# Editing an antibody Fv against a Bacteroidaceae HTH domain-containing protein

The target was a helix-turn-helix (HTH) domain-containing protein from Bacteroidaceae, and the sequence used may be one domain of it. The binding site was largely helical, with neighbouring loop and strand residues.

Target sequence: MNTLVQLHRILELHQLIRSERTGHYTDLAAKLHVSVRTISNYFDELREMGAKIGFDELHTTYYYKNGFDMVYRFEIKVSSTEDNMLREEPTRISDG

Starting Fv: VH: QVQLVQSGAEVKKPGSSVKVSCKASGGTFSNLVISWVRQAPGQGLEWMGWIYPGNGNTNYAQKFQGRVIITADESSNTAYMELNSLKSEDTAVYYCAKDEFSFDPDDPGSLSVYLAIWGQGTMVTVSS VL: DIVLTQTPLSLPVSLGDQASISCRSSQSFLYSNGKSRLHWYLQKPGQSPKLLIYKASDRASGVPDRFSGSGSGTDFTLKISRVEAEDLGVYFCSQKTSSPGETFGAGTKLELK

Modelled complex:
Amino acid sequence: MNTLVQLHRILELHQLIRSERTGHYTDLAAKLHVSVRTISNYFDELREMGAKIGFDELHTTYYYKNGFDMVYRFEIKVSSTEDNMLREEPTRISDG
Amino acid sequence: QVQLVQSGAEVKKPGSSVKVSCKASGGTFSNLVISWVRQAPGQGLEWMGWIYPGNGNTNYAQKFQGRVIITADESSNTAYMELNSLKSEDTAVYYCAKDEFSFDPDDPGSLSVYLAIWGQGTMVTVSS
Amino acid sequence: DIVLTQTPLSLPVSLGDQASISCRSSQSFLYSNGKSRLHWYLQKPGQSPKLLIYKASDRASGVPDRFSGSGSGTDFTLKISRVEAEDLGVYFCSQKTSSPGETFGAGTKLELK
């Protein structure tokens, strides 16, 4: 599984929960094109990050009980590694 | 109801490979999630991996990563587990099992996953 | 790595006895009481494992009410109020993990004295 694809799917799940537009867990699996087992694993990952997830039966949606929000920056850079002349340009690396 | 029927026993030499089949009947095969679990003689249960036939996605236990290949054939409703580079320690009964999922109202963000239906097992013996 | 430790590994009984089997997880989940992840299987001699208890305390279809599960966090217990001959075999606890998926205890063999 490509790490970027997994990250994209977790982010999409996060936005669906945050916007309260998930449906049931089978609807999530269909929306994200993954198995229900993968949805269960993604819930575990979100909860390990501190999310507290509830389910609203009236509106048929998961939601965050604790105002959980996932904020990060991801950057891919192509570095010109000839660094002996360009000390002012070191573009490198993301931190979580 | 879903039933899982596995291929017959096999005797293999070290260094070879084995491919065990698991035919599902009942239910919709593309919607199942099939796990593989093994049990060495006199030993406990060891989870190996799962497949979702609907999209072919798999997940493997770290111990088997690089040696196990789990596949599915929708036309025959059959999942396969192939274990390569066999060693005597791989002598075991290999089971397929259907994952079951359940919503937990007391913990709604946590889906329960358990192995609801098991195949009959396939003995694989690795001996020189 | 989550390790499930079952005690005892062997439990000799007479028919009609009460039996109690323990399963302890090496790790608790900060986000969950662990009940939804903990399941019990019975493997009778010569048979495949069968689901017995799921979600720590829910009996699978057809499982008699002499079987009960309890516990939360890291400590879980399976009890049999009156052991019958059909209850003999090896009991496994399991816990769902986020990856690779499932971990099993080593098993508890329930056998006649």
């Amino acid at each position: 599984m490509n790490t970027l694809v997994q990250l994209h799917r977790i982010l999409e799940l996060h936005q669906l929960i945050r916007s309260e537009r998930t449906g049931h867990y089978t609807d999530l699996a269909a929306k994200l094109h993954v198995s229900v087992r993968t949805i269960s694993n993604y819930f575990d990952e979100l909860r390990e990050m501190g999310a507290k997830i509830g389910f609203d039966e009236l509106h048929t949606t998961y939601y965050y009980k604790n105002g959980f929000d996932m904020v990060y920056r991801f950057e891919i850079k192509v570095s010109s590694t000839e660094d002996n002349m360009l000390r002012e340009e070191p573009t490198r690396i993301s931190d979580g | 109801q879903v039933q899982l029927v596995q291929s017959g026993a096999e005797v293999k030499k070290p260094g070879s490979s084995v491919k065990v089949s698991c035919k599902a009947s009942g239910g919709t095969f593309s919607n199942l999630v099939i796990s593989w679990v093994r049990q060495a003689p006199g030993q406990g249960l060891e989870w190996m991996g799962w497949i979702y036939p609907g999209n072919g996605n798999t997940n493997y236990a770290q111990k088997f990563q690089g040696r196990v290949i789990i596949t599915a054939d929708e036309s025959s409703n059959t999942a396969y587990m192939e274990l390569n580079s066999l060693k005597s320690e791989d002598t075991a009964v290999y089971y397929c099992a259907k994952d079951e999922f359940s919503f937990d109202p007391d913990d709604p963000g946590s889906l329960s996953v358990y192995l609801a239906i098991w195949g009959q097992g396939t003995m694989v013996t690795v001996s020189s | 790595d989550i390790v499930l430790t079952q005690t005892p590994l062997s439990l000799p009984v007479s028919l009609g006895d009460q039996a109690s089997i323990s399963c302890r997880s090496s790790q608790s989940f900060l986000y969950s009481n662990g009940k939804s992840r903990l399941h019990w299987y019975l493997q009778k001699p010569g048979q495949s494992p069968k689901l017995l208890i799921y979600k720590a305390s829910d009996r699978a279809s057809g499982v008699p009410d002499r079987f009960s599960g309890s516990g939360s966090g890291t400590d879980f217990t399976l009890k049999i109020s009156r052991v019958e001959a059909e209850d003999l075999g090896v009991y496994f606890c399991s816990q769902k993990t986020s990856s690779p998926g499932e971990t099993f205890g080593a098993g508890t063999k329930l056998e006649l004295k």

Binder residues are marked HC (heavy chain) or LC (light chain), and unmarked residues belong to the target. Numbering is sequential along each chain. All structures and binding effects here were computed, not measured in a laboratory.

At the start, HC CDR-H3 reached across Tyr25, Phe43 and Phe55, while several binder loops converged on Arg37. Each variant was built on and compared with the current lead, the best design up to that point.

## HC p.Trp50Gln

HC Trp50, in CDR-H2, lay against Arg37. Predicted affinity fell with glutamine, and the starting design remained the current lead. The variant could not be placed reliably on the target. A broad indole ring suits packing against arginine, and the smaller, flexible glutamine probably could not provide that surface.

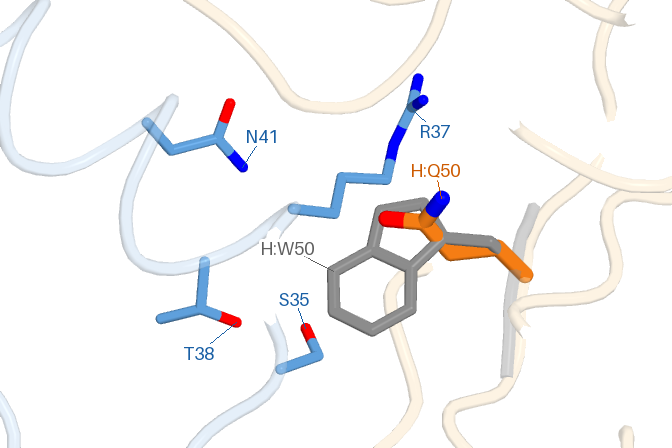
HC p.Trp50Gln overlaid on the earlier pose near target Ser35, Arg37, Thr38 and Asn41, with the old side chain gray, the new one orange and target residues blue. Here and below, any dashes link polar atoms that lie close in one sampled model; the text counts only contacts that most of the models share.

## HC p.Asn57Arg/p.Val113Trp

HC Asn57 in CDR-H2 grazed Met1 and Arg9, and HC Val113 in CDR-H3 only brushed Arg37 and Ser40. The pair was predicted to be damaging and was dropped. No dependable pose emerged. Arginine may have been repelled by Arg9, or tryptophan may have crowded the interface.

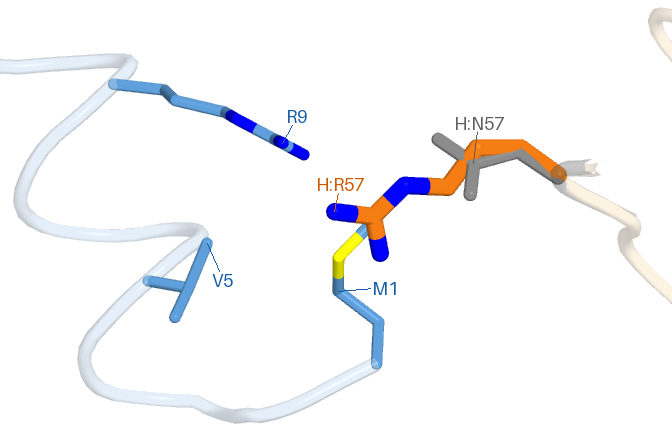
HC p.Asn57Arg overlaid on the earlier pose beside target Met1, Val5 and Arg9.

## LC p.Lys96Leu/p.Gly101Trp

In CDR-L3, LC Lys96 hydrogen-bonded to Ser40 and Asn41 and formed a salt bridge with Asp44. The backbone of LC Gly101 bonded to Arg37. This variant was predicted to bind worse and was set aside. Its position on the target was uncertain. Two bulky hydrophobic groups may have fitted this polar patch poorly, though their effects could not be separated.

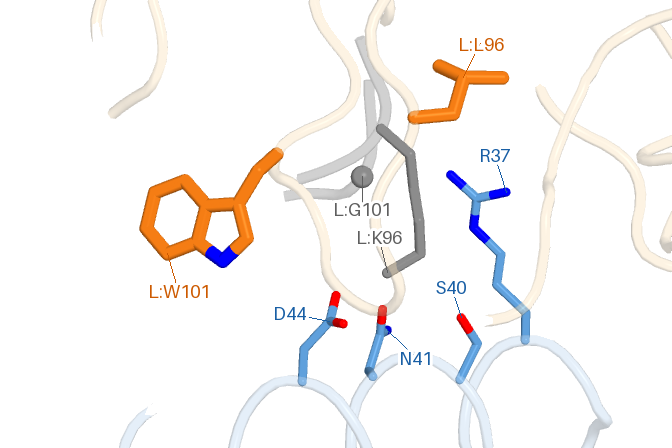
LC p.Lys96Leu/p.Gly101Trp overlaid on the earlier pose with target Arg37, Ser40, Asn41 and Asp44.

## LC p.Lys96Ser/p.Glu102Gln

LC Lys96 engaged Ser40, Asn41 and Asp44, while LC Glu102, also in CDR-L3, formed a salt bridge with Arg37. Predicted affinity fell, leaving the current lead unchanged. The modelled complex was too uncertain to read. Removing both charges at once may have cost too much in this design, but neither edit could be blamed individually.

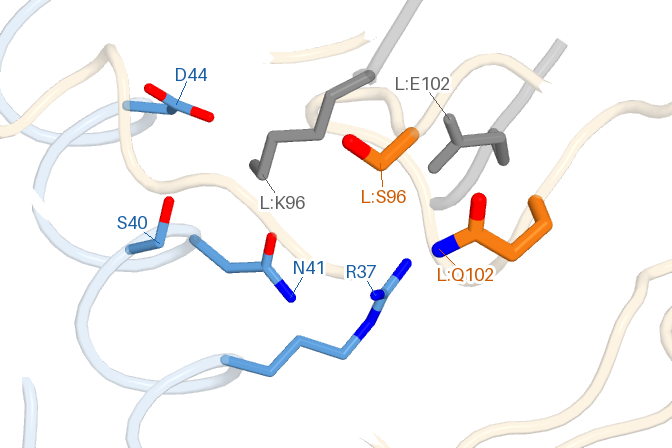
LC p.Lys96Ser/p.Glu102Gln with target Arg37, Ser40, Asn41 and Asp44.

## HC p.Phe103Ala / LC p.Tyr31His

HC Phe103 in CDR-H3 rested on Tyr25 and Phe55. LC Tyr31 in CDR-L1 touched Arg47 and Glu48 and made a backbone hydrogen bond with Arg47. The combination was predicted to be advantageous and became the current lead.

HC Ala103 kept only the Tyr25 contact, and LC His31 had no persistent partner. LC Gly101 and LC Glu102 also lost their bonds to Arg37. Smaller side chains may have eased the fit, but these contact losses did not explain the gain.

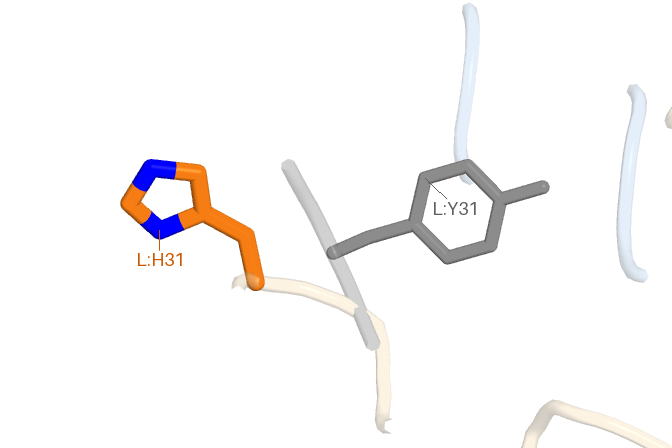
LC p.Tyr31His, with the old binder overlaid on the new pose and no target residue near enough to draw.

## HC p.Pro108Asn / LC p.Ser99Lys

HC Pro108 in CDR-H3 sat against the strand residues Gly54 and Phe55, whereas LC Ser99 in CDR-L3 had no regular target contact. Predicted affinity fell sharply, and the edits were discarded. No reliable binding arrangement was found. Proline offers a nonpolar ring and restrains the backbone, so asparagine may have cost both packing and loop shape. The lysine could also have contributed.

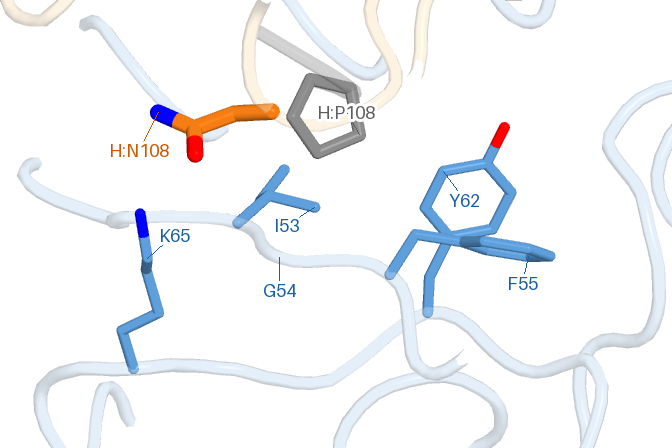
HC p.Pro108Asn overlaid on the earlier pose beside target Ile53, Gly54, Phe55, Tyr62 and Lys65.

## HC p.Pro108Ala / LC p.Ser98Leu

HC Pro108 contacted Gly54 and Phe55, and LC Ser98 in CDR-L3 hydrogen-bonded to Glu48. The variant was predicted to bind far worse and was not kept. Its pose was also unresolved. Alanine is nonpolar but lacks proline's ring, which suggested that shape mattered, although leucine also removed the hydroxyl that had bonded to Glu48.

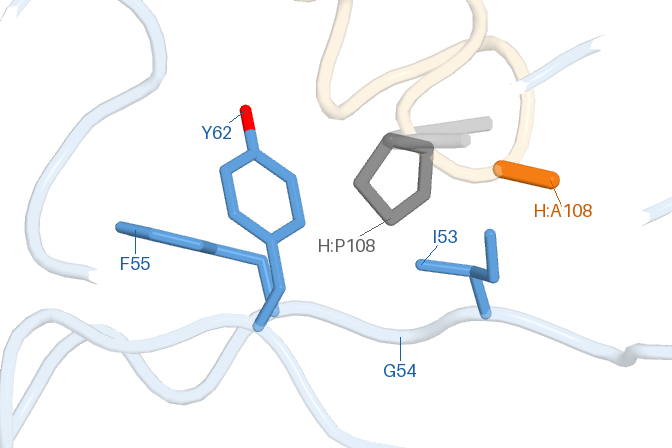
HC p.Pro108Ala overlaid on the earlier pose beside target Ile53, Gly54, Phe55 and Tyr62.

## HC p.Val33Glu/p.Ser110Asp

HC Val33 in CDR-H1 leaned on Arg37, and HC Ser110 in CDR-H3 skimmed Arg47. Predicted affinity rose, and both edits entered the current lead.

HC Glu33 packed against Ser35 and hydrogen-bonded to the backbone of Val36 and Arg37. These residues begin a helix, where exposed amide groups suit a carboxylate. HC Asp110 formed a salt bridge with Arg47, though it lay near the like-charged Asp44. HC Trp50 gained contact with Ser35 and LC His31 with Arg47, while HC Asp99 stopped packing on Arg37 and HC Leu111 lost its backbone bond to Ser40. Either new acid could have driven the gain.

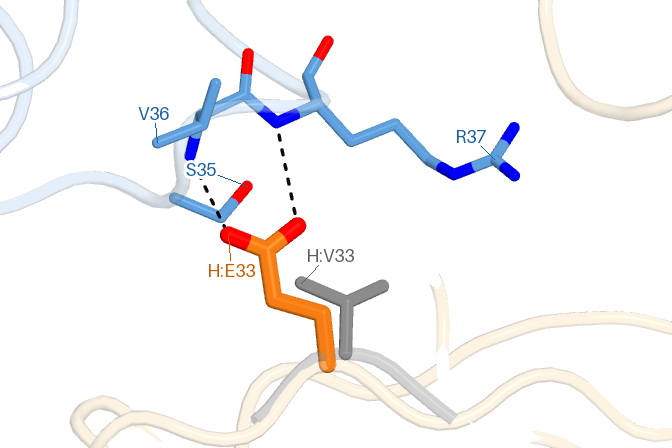
HC p.Val33Glu beside target Ser35, Val36 and Arg37.

## HC p.Gly109Ser

HC Gly109 in CDR-H3 made a backbone hydrogen bond with Arg47. Serine was predicted to bind better and was carried forward.

It kept that bond, added another to Arg47, and nestled against Phe43, Ile53 and Tyr62. HC Pro108 gained a backbone bond with Tyr62 but lost contact with Gly54, and HC Asp110 let go of Arg47. A small polar side chain apparently filled space that glycine had left empty, outweighing the lost salt bridge.

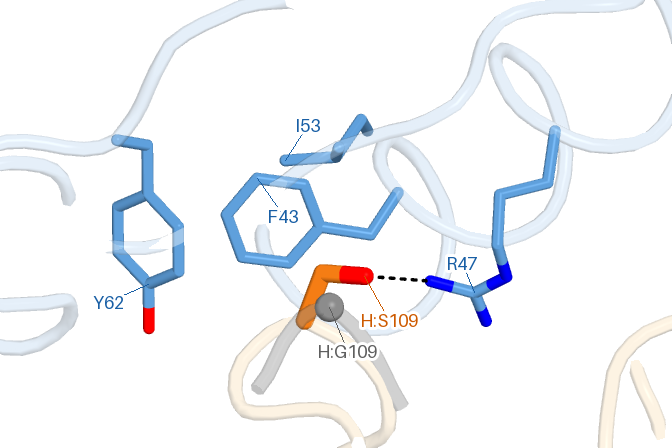
HC p.Gly109Ser among target Phe43, Arg47, Ile53 and Tyr62.

## HC p.Glu33Val

HC Glu33 touched Ser35 and bonded to the backbone of Val36 and Arg37. Restoring valine was predicted to be damaging, so glutamate stayed. Valine made only glancing contact with Ser35 and Arg37, and HC Trp50 lost its packing on Ser35. This single edit isolated the glutamate's contribution, which probably came from capping the helix end.

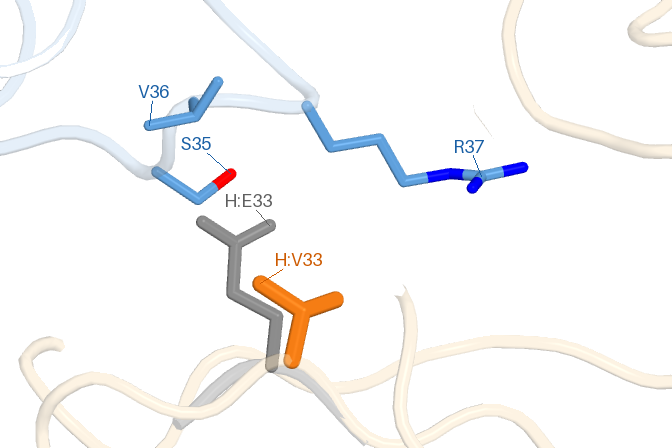
HC p.Glu33Val beside target Ser35, Val36 and Arg37.

## HC p.Phe101Ser / LC p.Pro100Asp

HC Phe101 in CDR-H3 covered Val36 and Arg37, while LC Pro100 in CDR-L3 had no lasting contact. Predicted affinity fell steeply, and the current lead stood.

The pose shifted, and HC Ser101 reached only Val36. LC Asp100 bonded to Arg37 and Asn41, and HC Ala103 and HC Pro105 gained backbone bonds with Tyr25 and Tyr62, respectively. HC Glu33 traded its helix-capping bonds for an Arg37 salt bridge, and HC Pro108 left Phe55. The new polar contacts apparently could not replace the lost packing and cap.

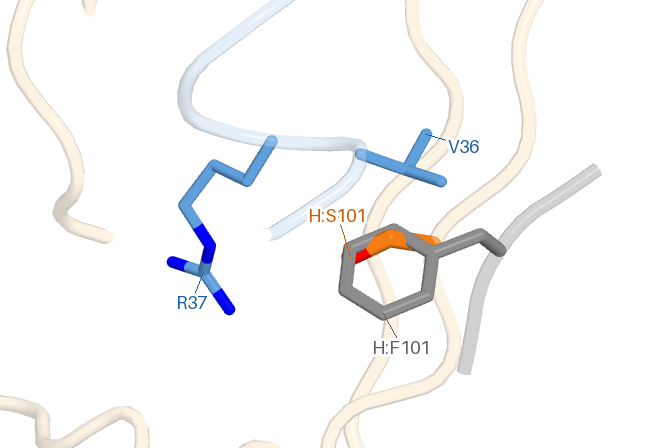
HC p.Phe101Ser near target Val36 and Arg37, with the old binder overlaid on the new pose.

## HC p.Asn57Thr/p.Phe101Ser

HC Asn57 lightly touched Thr38, and HC Phe101 lay over Val36 and Arg37. This pair was predicted to bind worse and was not adopted. HC Thr57 found no stable partner, and HC Ser101 again kept only Val36. The pose shifted with the same losses at HC Glu33 and HC Pro108, pointing to the shared phenylalanine edit as the likely cause.

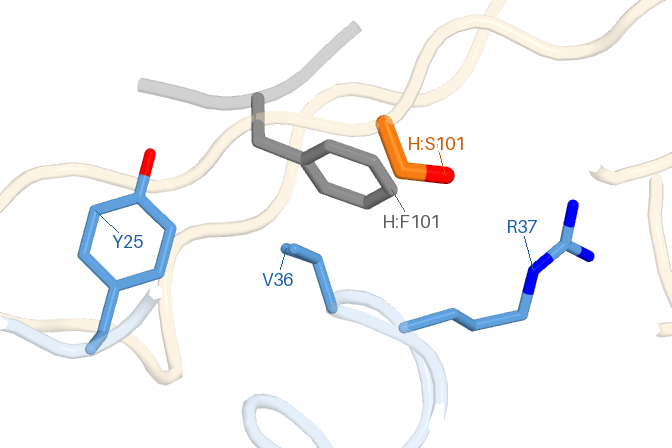
HC p.Phe101Ser with target Tyr25, Val36 and Arg37.

## LC p.Asn33Ser/p.Lys96Ser

LC Asn33 in CDR-L1 had no consistent target contact, while LC Lys96 still bonded to Ser40, Asn41 and Asp44. The edits were predicted to be advantageous, and the variant became the current lead.

Neither serine engaged the target steadily. Instead, HC Ser35 bonded to Arg37, HC Asp107 formed a salt bridge with Arg47, and HC Pro108 regained Gly54, while HC Ala103 left Tyr25. Removing the long lysine may have let the HC settle closer, though neither edit was tested alone. The earlier predicted loss with LC Ser96 had involved a different partner edit and background.

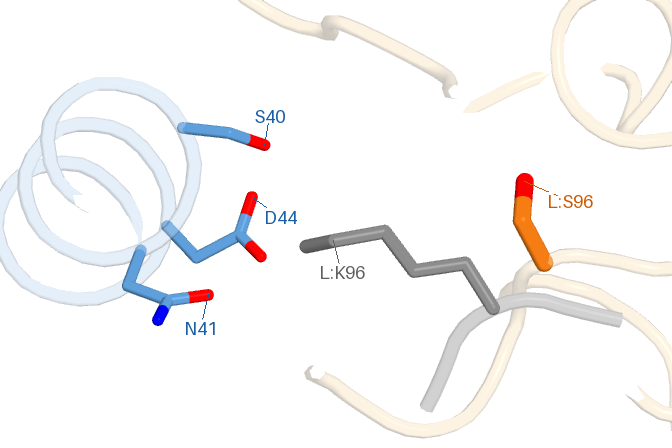
LC p.Lys96Ser near target Ser40, Asn41 and Asp44.

## HC p.Asn57Thr/p.Phe101Ser

In the current lead, HC Asn57 brushed Met1 and Thr38. HC Phe101 now spanned Tyr25, Val36 and Arg37, with a backbone bond to Tyr25. Predicted affinity fell heavily, and the pair was rejected.

HC Thr57 had no steady contact, and HC Ser101 held only Val36. HC Ala103 returned to Tyr25 and HC Asp110 moved away from Asp44, but HC Ser35 lost Arg37 and HC Pro108 lost Gly54. The phenylalanine's wider role in this design may explain the larger penalty.

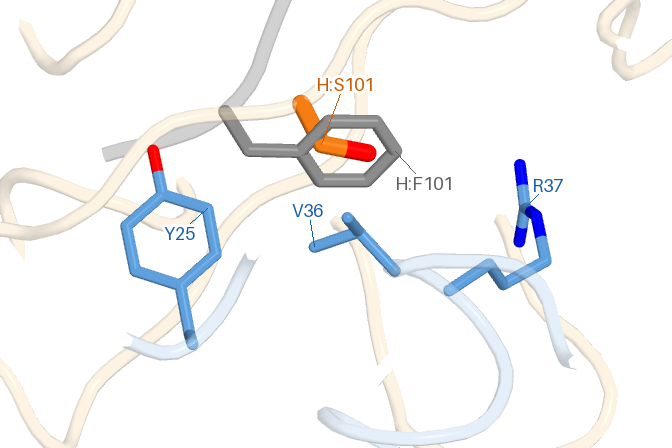
HC p.Phe101Ser beside target Tyr25, Val36 and Arg37.

## HC p.Phe101Ser/p.Asp107Glu

HC Phe101 contacted Tyr25, Val36 and Arg37, and HC Asp107 in CDR-H3 paired with Arg47. The variant was predicted to bind much worse and was not retained.

HC Glu107 preserved the salt bridge, but the pose moved and HC Ser101 touched only Val36. HC Ala103 gained Tyr25, and HC Glu33 formed an Arg37 salt bridge while losing its bond to Val36. HC Ser35 lost Arg37, and HC Pro108 lost Gly54. The missing aromatic ring was again the likelier cause.

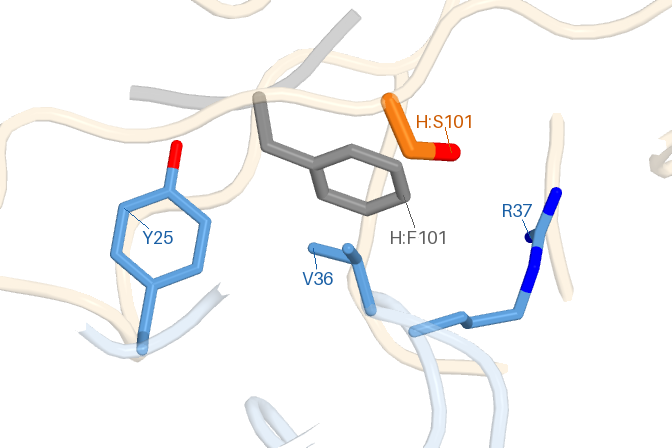
HC p.Phe101Ser shown with target Tyr25, Val36 and Arg37.

## HC p.Ser35Tyr/p.Pro108Gly

HC Ser35 in CDR-H1 hydrogen-bonded to Arg37. HC Pro108 rested on Gly54 and Phe55 and made a backbone bond with Tyr62. The pair was predicted to be severely damaging, so the current lead was kept.

Both hydrogen bonds survived, but HC Gly108 no longer packed on the strand. HC Asp99 and HC Asp107 lost their salt bridges, and HC Trp50 left target Ser35, despite new contacts from HC Glu33 and LC Thr97. Glycine may have loosened the loop, or tyrosine may have crowded Arg37.

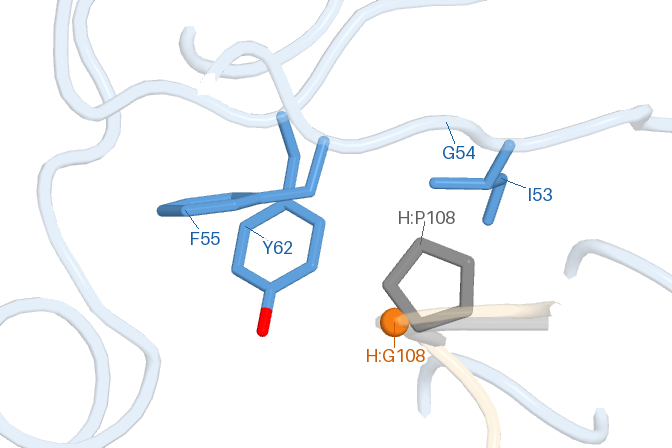
HC p.Pro108Gly beside target Ile53, Gly54, Phe55 and Tyr62.

## The resulting design

The best design carried HC p.Val33Glu/p.Phe103Ala/p.Gly109Ser/p.Ser110Asp and LC p.Tyr31His/p.Asn33Ser/p.Lys96Ser. It was predicted to bind far better than the starting Fv, and its interface was modelled with confidence.

Final Fv: VH: QVQLVQSGAEVKKPGSSVKVSCKASGGTFSNLEISWVRQAPGQGLEWMGWIYPGNGNTNYAQKFQGRVIITADESSNTAYMELNSLKSEDTAVYYCAKDEFSADPDDPSDLSVYLAIWGQGTMVTVSS VL: DIVLTQTPLSLPVSLGDQASISCRSSQSFLHSSGKSRLHWYLQKPGQSPKLLIYKASDRASGVPDRFSGSGSGTDFTLKISRVEAEDLGVYFCSQSTSSPGETFGAGTKLELK

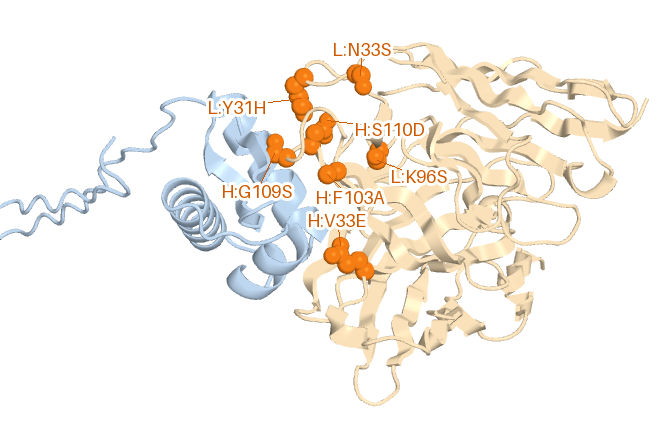
The whole final complex, with the target pale blue, the binder pale orange and side chains that differ from the start as orange spheres.

## What the target wants from a binder

Around the helix beginning at Val36, the predictions favored a carboxylate at HC Glu33 to cap the backbone and large aromatics at HC Trp50 and HC Phe101 to pack against Arg37. HC Asp99 and HC Ser35 supplied that arginine's polar partners, and HC Tyr52 covered Val34 and Ser35.

At the strands, they favored the rigid ring of HC Pro108 against Gly54 and Phe55, followed by the small, polar HC Ser109 between Phe43, Ile53 and Arg47. HC Leu111 provided hydrophobic packing on Tyr25 and Phe43. HC Asp107 and LC His31 engaged Arg47, and LC Arg37 paired with Asp44. The value of HC Asp110, which ended up near Asp44, remained uncertain.

The predictions argued against losing the helix cap or the ring at HC Trp50, HC Phe101 or HC Pro108, although the last two were only changed alongside other edits. They also disfavored the paired bulky substitutions tried in CDR-L3. Extra hydrogen bonds or salt bridges did not reliably raise predicted affinity when packing was lost.